# Editing a nanobody against 5-formyltetrahydrofolate cyclo-ligase

The target is 5-formyltetrahydrofolate cyclo-ligase, an enzyme of folate metabolism, from a Porticoccaceae bacterium. The site lies along a strand near its C-terminus, bordered by charged loops and a helix.

Target sequence: MSGDDMRRELRIKRNKLTSLEQQHSANVLARLISDEQLLNNVKNIGIYLENDGEIGTSHIINMALKSNVSCFLPVLDFTAQNNLCFVLYDKGTPLNKNKFGILEPSLNEKNSIDPAKLDVIFLPVVGFDRSGSRLGMGGGYYDRALEFTKLHKLDKPKLVGLAHSIQEIKSIHRQVWDVPINFIATEKEIICVKQR

Starting nanobody (120 residues): QVQLQESGGGLVQAGGSLRLSCAASGSTFRLITMDWDRQAPGKQRELVATIDDDGNTDYADSVKGRFTISRDNAKNTVYLQMNSLKPEDTAVYYCNALFQPRKHLSEAYWGQGTQVTVSS

Folding the sequences together gives this model.
């Protein structure tokens, strides 16, 4: 089975979740993030607004904002070296759809952050396994934007992949990670990925 | 700090056998799941075999009937018995161990890898 076929199957599977299941999963995910202290002592996070059946992030964002943590959303910027910027977001920030239908805040010179200055980055994954491997959207945007994290001298940002538990890849076939992540979190558990 | 130490790799002729070991140290929790992955030069890493804490196993189609995974819970060690080796089995073999220190937290560890080379 190709990576594109697996992405399609997993996206179909998560899009079959009901609205109540999605709401429950999003709530439990945020609680597990809090219980396992992934937001302790952080000032700036990268996060995203869920799309296409992804597990909801609103409770994590609300929890962060209540604790005076700044939230930054990814924005496509084809003039940038890595084609992805992180832009300040709060509940009053106007959003517009990009060419992929994803809501983004407007980018200007004062509202973006160097991703190396983020303490934690939450990113969506299409699939994962229990060893910490992930399957992304196929465009490589996060991998390019986060390539700098491969320098082992950096202790931040911590990379946290978010998914529904049903997005677990249970087949033997796996893909190799381009950018290592530190955690995978679902509505059932957090997997801490140790050295590779 | 948990550390995984693979051993048992080496050079072997086609048709031969090797036994890989992966010993986990530094944890008081049982080894929940162990995987063996391999990566050949220029190829993506692939899952070869897995064993869970109930002893249930699964294998890649390419190694079924030739490879056997087993575990010794008293030693926190898992083994991969590799029989009828083929040149296509040449790769670095990595172990991955999953521990669950509490209900909602799992910890996945990777070893450094051991080279297996199968000559024709």
């Amino acid at each position: 089975m190709s990576g594109d076929d697996m992405r399609r199957e997993l996206r179909i599977k998560r899009n079959k979740l009901t609205s109540l299941e999605q709401q429950h999963s999003a709530n439990v995910l945020a609680r597990l993030i809090s219980d396992e202290q992934l937001l302790n002592n952080v000032k700036n996070i990268g996060i995203y607004l869920e799309n296409d059946g992804e597990i909801g992030t609103s409770h994590i964002i609300n929890m962060a904002l209540k604790s005076n943590v700044s939230c930054f959303l990814p924005v496509l910027d084809f003039t940038a070296q890595n084609n992805l910027c992180f832009v300040l977001y709060d509940k009053g920030t106007p959003l517009n759809k990009n060419k992929f239908g994803i809501l983004e805040p407007s980018l200007n010179e004062k509202n973006s952050i160097d991703p190396a200055k983020l303490d934690v980055i939450f990113l969506p994954v299409v699939g994962f396994d229990r060893s910490g491997s992930r399957l992304g959207m196929g465009g490589g945007y996060y991998d390019r934007a986060l390539e700098f994290t491969k320098l082992h001298k950096l202790d931040k940002p911590k990379l946290v992949g978010l998914a529904h538990s049903i997005q677990e890849i249970k087949s033997i076939h796996r893909q190799v990670w381009d950018v290592p992540i530190n955690f995978i979190a679902t509505e059932k558990e957090i997997i801490c990925v140790k050295q590779r | 700090q948990v550390q995984l130490q693979e051993s048992g790799g080496g050079l072997v002729q086609a048709g031969g056998s090797l036994r890989l070991s992966c010993a986990a140290s530094g944890s008081t929790f049982r080894l929940i799941t162990m995987d063996w992955d391999r990566q050949a030069p220029g190829k993506q890493r692939e899952l070869v075999a897995t064993i869970d804490d109930d002893g249930n196993t699964d294998y890649a189609d390419s190694v079924k009937g030739r490879f056997t995974i087993s575990r010794d819970n008293a030693k926190n060690t898992v083994y991969l018995q590799m029989n009828s080796l083929k040149p296509e089995d040449t790769a670095v073999y990595y172990c991955n161990a999953l521990f669950q220190p509490r209900k909602h937290l799992s910890e996945a560890y990777w070893g450094q890898g051991t080279q297996v080379t199968v000559s024709s």

All structures here were computed, and every outcome is a prediction from a modeled interface rather than a measurement. Numbering runs sequentially along each chain, not by an antibody scheme.

In the starting model, the binder's CDR3 ran beside the target strand, with H104, S106 and A108 making backbone hydrogen bonds to target I190, C192 and K194. The binder's D35 and D37 formed salt bridges with target R174. Each candidate was made from the baseline, the best design so far, and compared with it.

## 1. S106->R

The CDR3 edit S106->R was predicted to leave binding about the same. Serine had hydrogen-bonded to target R130 and E189 and packed against I191. Arginine replaced these contacts with packing and a salt bridge at E189, keeping the backbone bonds. The exchange appeared roughly even, and the baseline stayed.

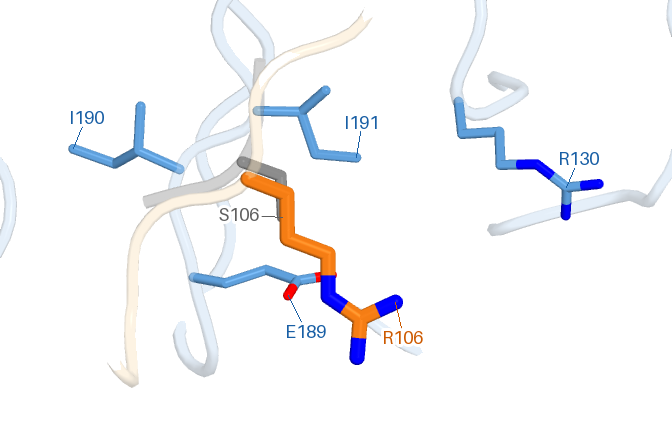
S106->R beside target R130, E189, I190 and I191, with the old side chain gray, the new one orange and target residues blue. Dashes in these pictures mark polar contacts in a single prediction; the text follows the consensus of the predictions, so the two can differ.

## 2. Y59->F, R102->L and Y109->F

With Y59->F in CDR2 and R102->L and Y109->F in CDR3, the candidate was expected to be a weaker binder. Leucine could not keep R102's salt bridge to target E36. F59 still grazed target I172 and F109 still lay against K194, but the pose shifted, costing H104 its bond to the target K188 backbone and E107 its contact with K194. The missing charge was a plausible cause, though untested alone. The edits were dropped.

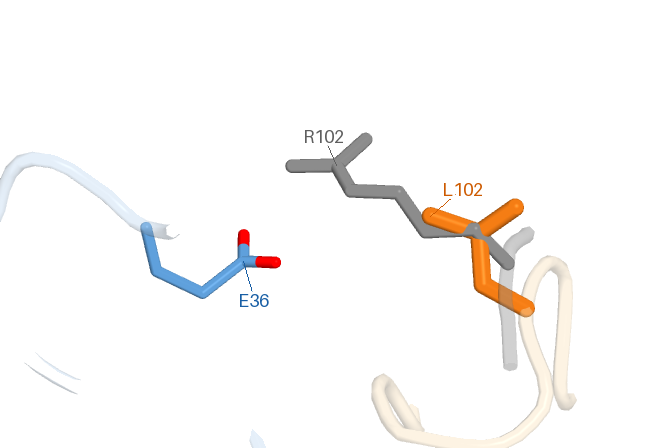
R102->L near target E36.

## 3. L98->Y, H104->Y and S106->Y

Combining L98->Y, H104->Y and S106->Y in CDR3 was predicted to impair binding greatly. The original residues had met target R130, L32 and the strand around I190. Bulky rings may have crowded this area, but the model could not place the candidate reliably, so its contacts offered no explanation. It was discarded.

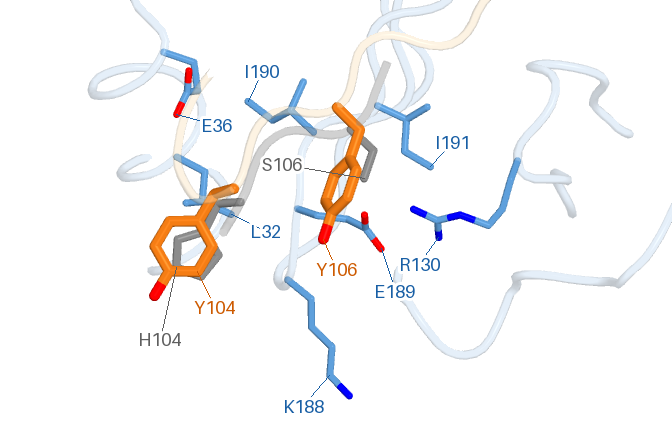
S106->Y and H104->Y with target L32, E36, R130 and K188 through I191.

## 4. L105->F, S106->T and E107->Y

The neighboring CDR3 edits L105->F, S106->T and E107->Y made little difference to predicted binding. Phenylalanine reached beyond target I190 to E36 and C192, and tyrosine added C192 to its K194 contact. Threonine kept the hydrogen bond to target E189 but lost R130 and I191. As the pose shifted, binder W110 gained a backbone bond to K194 while A108 left target S131. Gains and losses seemed to cancel, so the baseline held.

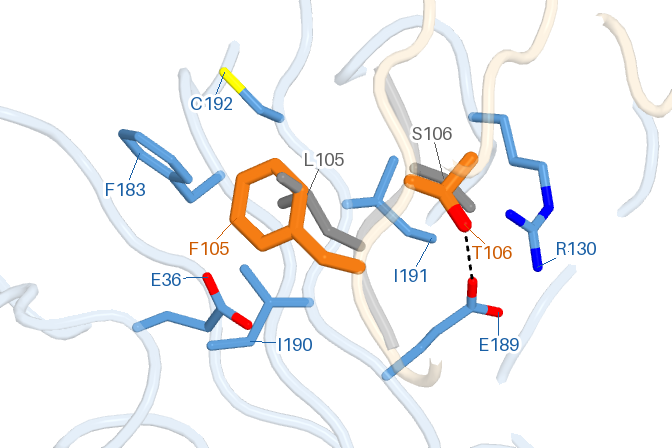
S106->T and L105->F among target E36, R130, F183 and E189 through C192.

## 5. L98->N, R102->L and Y109->K

A candidate carrying L98->N, R102->L and Y109->K in CDR3 was predicted to bind far worse and was rejected. No trustworthy pose emerged. The edits removed a nonpolar contact with target R130 and the salt bridge to E36, and swapped the ring beside target K194 for a like charge. Any of these could have contributed.

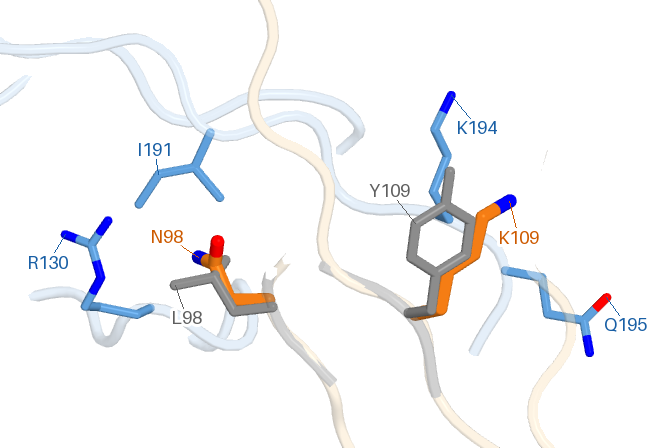
L98->N and Y109->K, laid onto the earlier design's pose, with target R130, I191, K194 and Q195.

## 6. L105->F

On its own, L105->F was expected to bind about as well as the baseline. The larger ring again extended the contact with target I190 to E36 and C192, but binder S106 lost its hydrogen bond to target R130. Broader packing alone brought no clear benefit, and the edit was set aside.

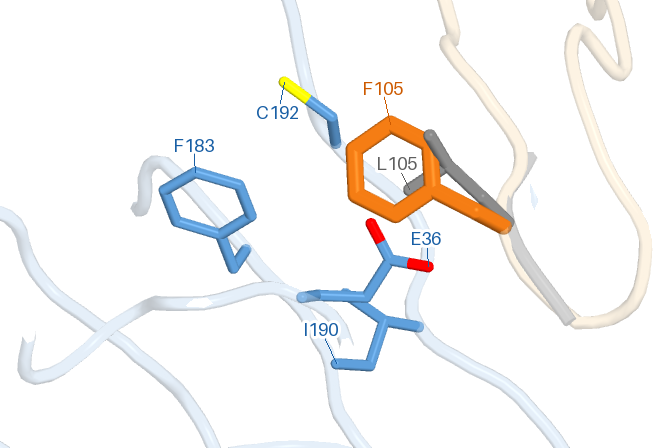
L105->F beside target E36, F183, I190 and C192.

## 7. D35->T, R102->K and S106->T

Predicted binding hardly moved with D35->T in CDR1 plus R102->K and S106->T in CDR3. Lysine preserved the salt bridge to target E36 and threonine kept serine's contacts, as suited their similar chemistry. D35's bridge to target R174 vanished, so it seemed dispensable in this combination. In the framework, Q44 met target H173, and Q112 took over from W110 against R196. The baseline remained.

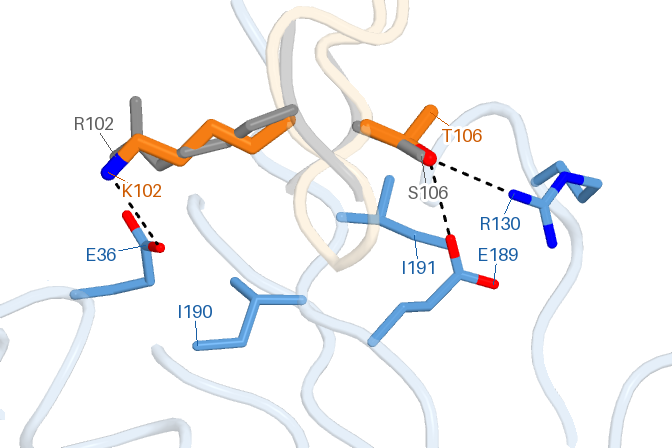
S106->T and R102->K with target E36, R130, E189, I190 and I191.

## 8. Y59->P

The single CDR2 edit Y59->P was predicted to impair binding and was not kept. Tyrosine had only brushed target I172, and proline made no lasting contact. So small a loss explained little. Proline restricts the backbone and lacks an amide hydrogen, so it may have disturbed the binder's own structure.

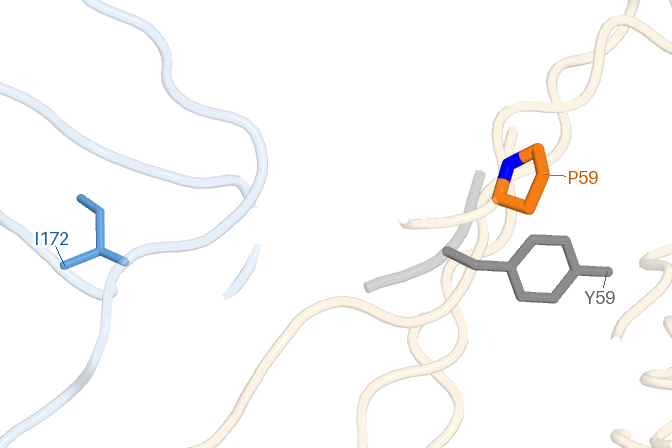
Y59->P near target I172.

## 9. L105->F, S106->R and A108->V

Together, L105->F, S106->R and A108->V in CDR3 were predicted to improve binding. Phenylalanine now touched target F183 as well as E36, I190 and C192, while arginine formed its salt bridge with E189. Valine, a branched residue well suited to strands, kept alanine's backbone bonds and its packing on target S131. Binder D35 and T50 also gained polar contacts with target R130.

The first two edits had each been neutral alone, suggesting that valine or the combination mattered, but A108->V was never isolated. This candidate became the baseline.

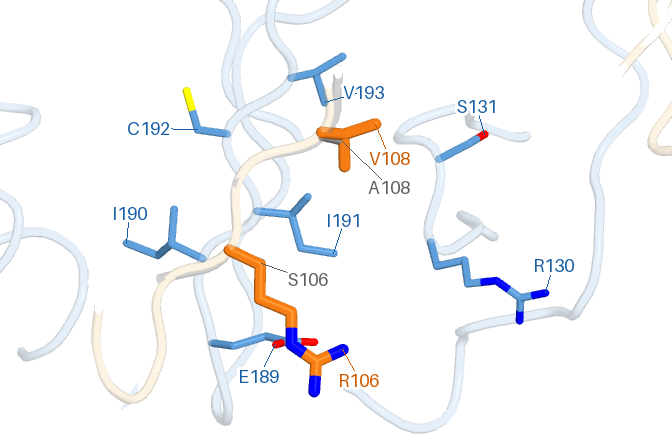
S106->R and A108->V beside target R130, S131 and E189 through V193.

## 10. P101->V

Adding P101->V in CDR3 gave what was expected to be a stronger binder. Neither residue contacted the target steadily, so the contacts did not account for the gain. Removing proline may have let the loop settle more easily against the site. The edit joined the baseline.

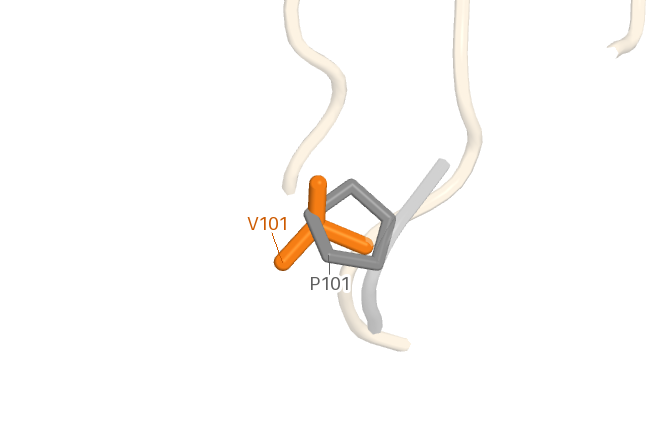
P101->V, with no target residue close enough to draw.

## 11. Q100->S

The CDR3 edit Q100->S left predicted binding essentially unchanged and was not adopted. Position 100 stayed clear of the target. Binder R106 traded its packing on target E189 for I191 and came near R130, a like charge that may have offset any benefit.

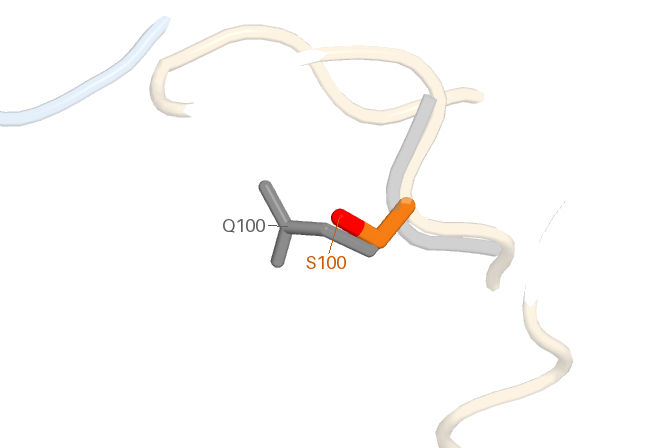
Q100->S, with no target residue within drawing range.

## 12. F29->G, I32->L and Q100->S

Joining Q100->S to the binder's CDR1 edits F29->G and I32->L was also predicted to have little effect. None of these positions held a target contact before or after, and R106 rearranged as it had with Q100->S alone. Even losing the ring at position 29 seemed tolerable here. The baseline stayed.

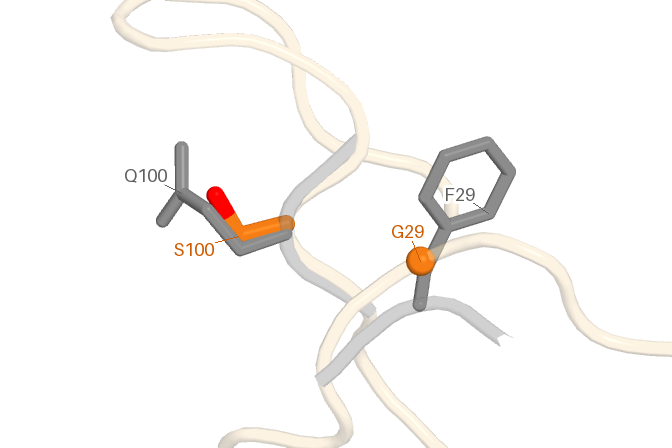
F29->G and Q100->S, with no target residue near enough to show.

## 13. I32->L

By itself, the binder's I32->L was predicted to bind worse. Neither isomer touched the target steadily. Elsewhere, R106 moved its packing from target E189 to I191, and framework W110 gained contacts with target R174 and V193. These changes did not explain the decline, and the candidate was dropped.

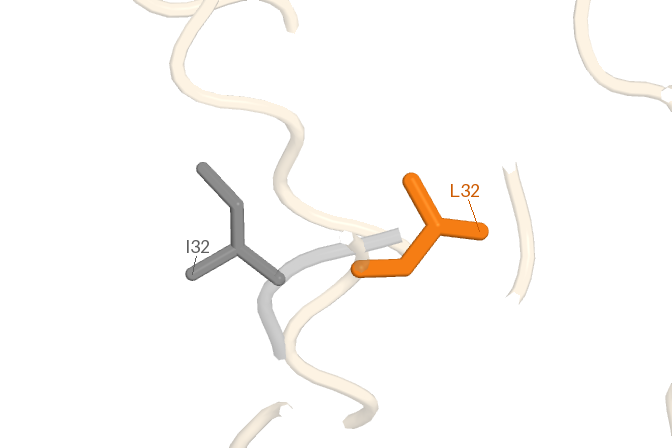
I32->L, with the old binder laid onto the new pose and no target residue in range.

## 14. D54->R

Reversing a CDR2 charge with D54->R was expected to give neither a stronger nor a weaker binder. Neither side chain had a steady partner on the target, which may be why the charge mattered little. Framework R45 gained a backbone hydrogen bond to target H173, but the baseline was retained.

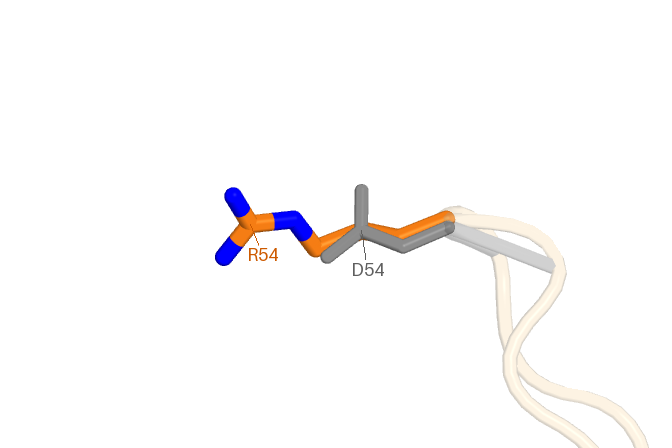
D54->R, with no target residue close enough to draw.

## 15. Y109->N

The CDR3 edit Y109->N was expected to make a much weaker binder. Asparagine still touched target K194, but binder E107 lost its packing there and W110 lost target S131. A broad aromatic ring can lie along a lysine chain and support its neighbors, which a small amide probably could not do. Tyrosine was kept.

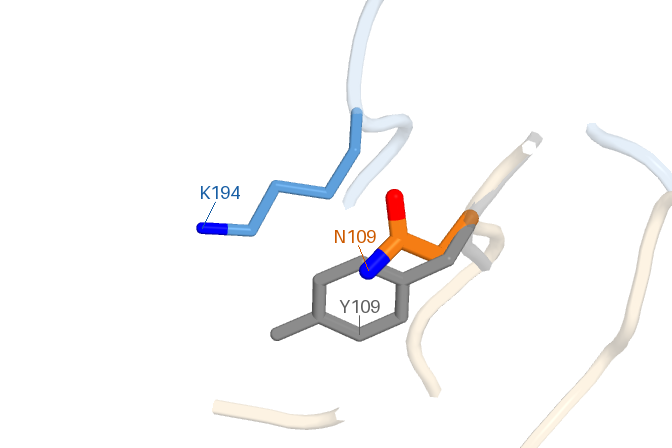
Y109->N beside target K194.

## 16. I32->L, D54->R and Q100->S

With I32->L, D54->R and Q100->S together, the binder was predicted to bind better. None of these residues made steady target contact. R106 again shifted its packing from target E189 to I191 and approached R130, but that had also happened without improvement, so the contacts left the gain unexplained. Singly, these edits had been neutral or harmful in the predictions, showing that effects need not add up. All three entered the baseline.

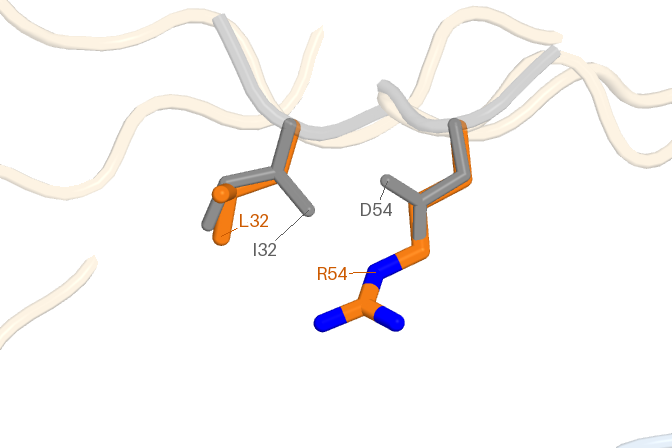
I32->L and D54->R, with no target residue near enough to show.

## 17. Y59->G, L98->W and Y109->D

The combination of Y59->G in CDR2 with L98->W and Y109->D in CDR3 was predicted to impair binding severely. Position 59 remained out of contact, tryptophan still met target R130, and aspartate touched K194 without forming a salt bridge. Binder D35 gained a bridge to R130, while V108 lost its packing on target V193. Removing the ring at 109 was a likely contributor, given Y109->N, but the other edits could have shared the blame. The baseline stood.

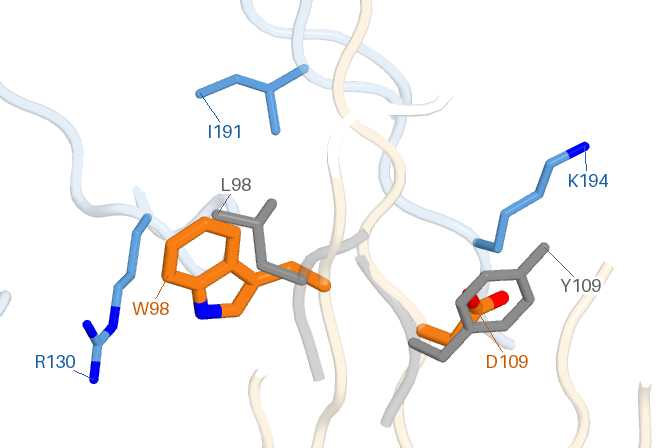
Y109->D and L98->W with target R130, I191 and K194.

## The resulting design

Candidate 16 was the best overall, carrying I32->L, D54->R, Q100->S, P101->V, L105->F, S106->R and A108->V. It was predicted to bind far better than the starting nanobody, with a confidently modeled interface.

Final sequence: QVQLQESGGGLVQAGGSLRLSCAASGSTFRLLTMDWDRQAPGKQRELVATIDDRGNTDYADSVKGRFTISRDNAKNTVYLQMNSLKPEDTAVYYCNALFSVRKHFREVYWGQGTQVTVSS

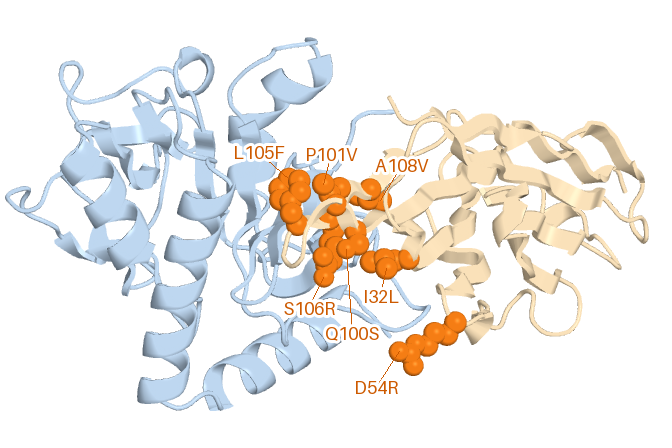
The whole final complex, with the target pale blue, the binder pale orange and side chains that differ from the start as orange spheres.

## What this target wants

The predictions favor a CDR3 that pairs its backbone with target I190, C192 and K194 through binder positions 104, 106 and 108. Along that stretch, they favor F105, R106 and V108 as a set: a ring against target F183 and I190, a positive charge for E189, and a compact nonpolar group against S131, I191 and V193. Serine or threonine also appeared acceptable at 106.

Around this core, the best model kept a positive residue at 102 for target E36, H104 against target L32, L98 against R130, and Y109 against K194. Framework D37 supplied a negative charge for target R174, and W110 lay against S131 and R196. Outside the interface, valine was preferred to proline at 101, while L32, R54 and S100 in the binder helped only as a group.

The predictions argue most clearly against a small polar residue at 109 and proline at 59. Removing the charge at 102 or replacing L98 or H104 also looks risky, although those edits were only seen in combination.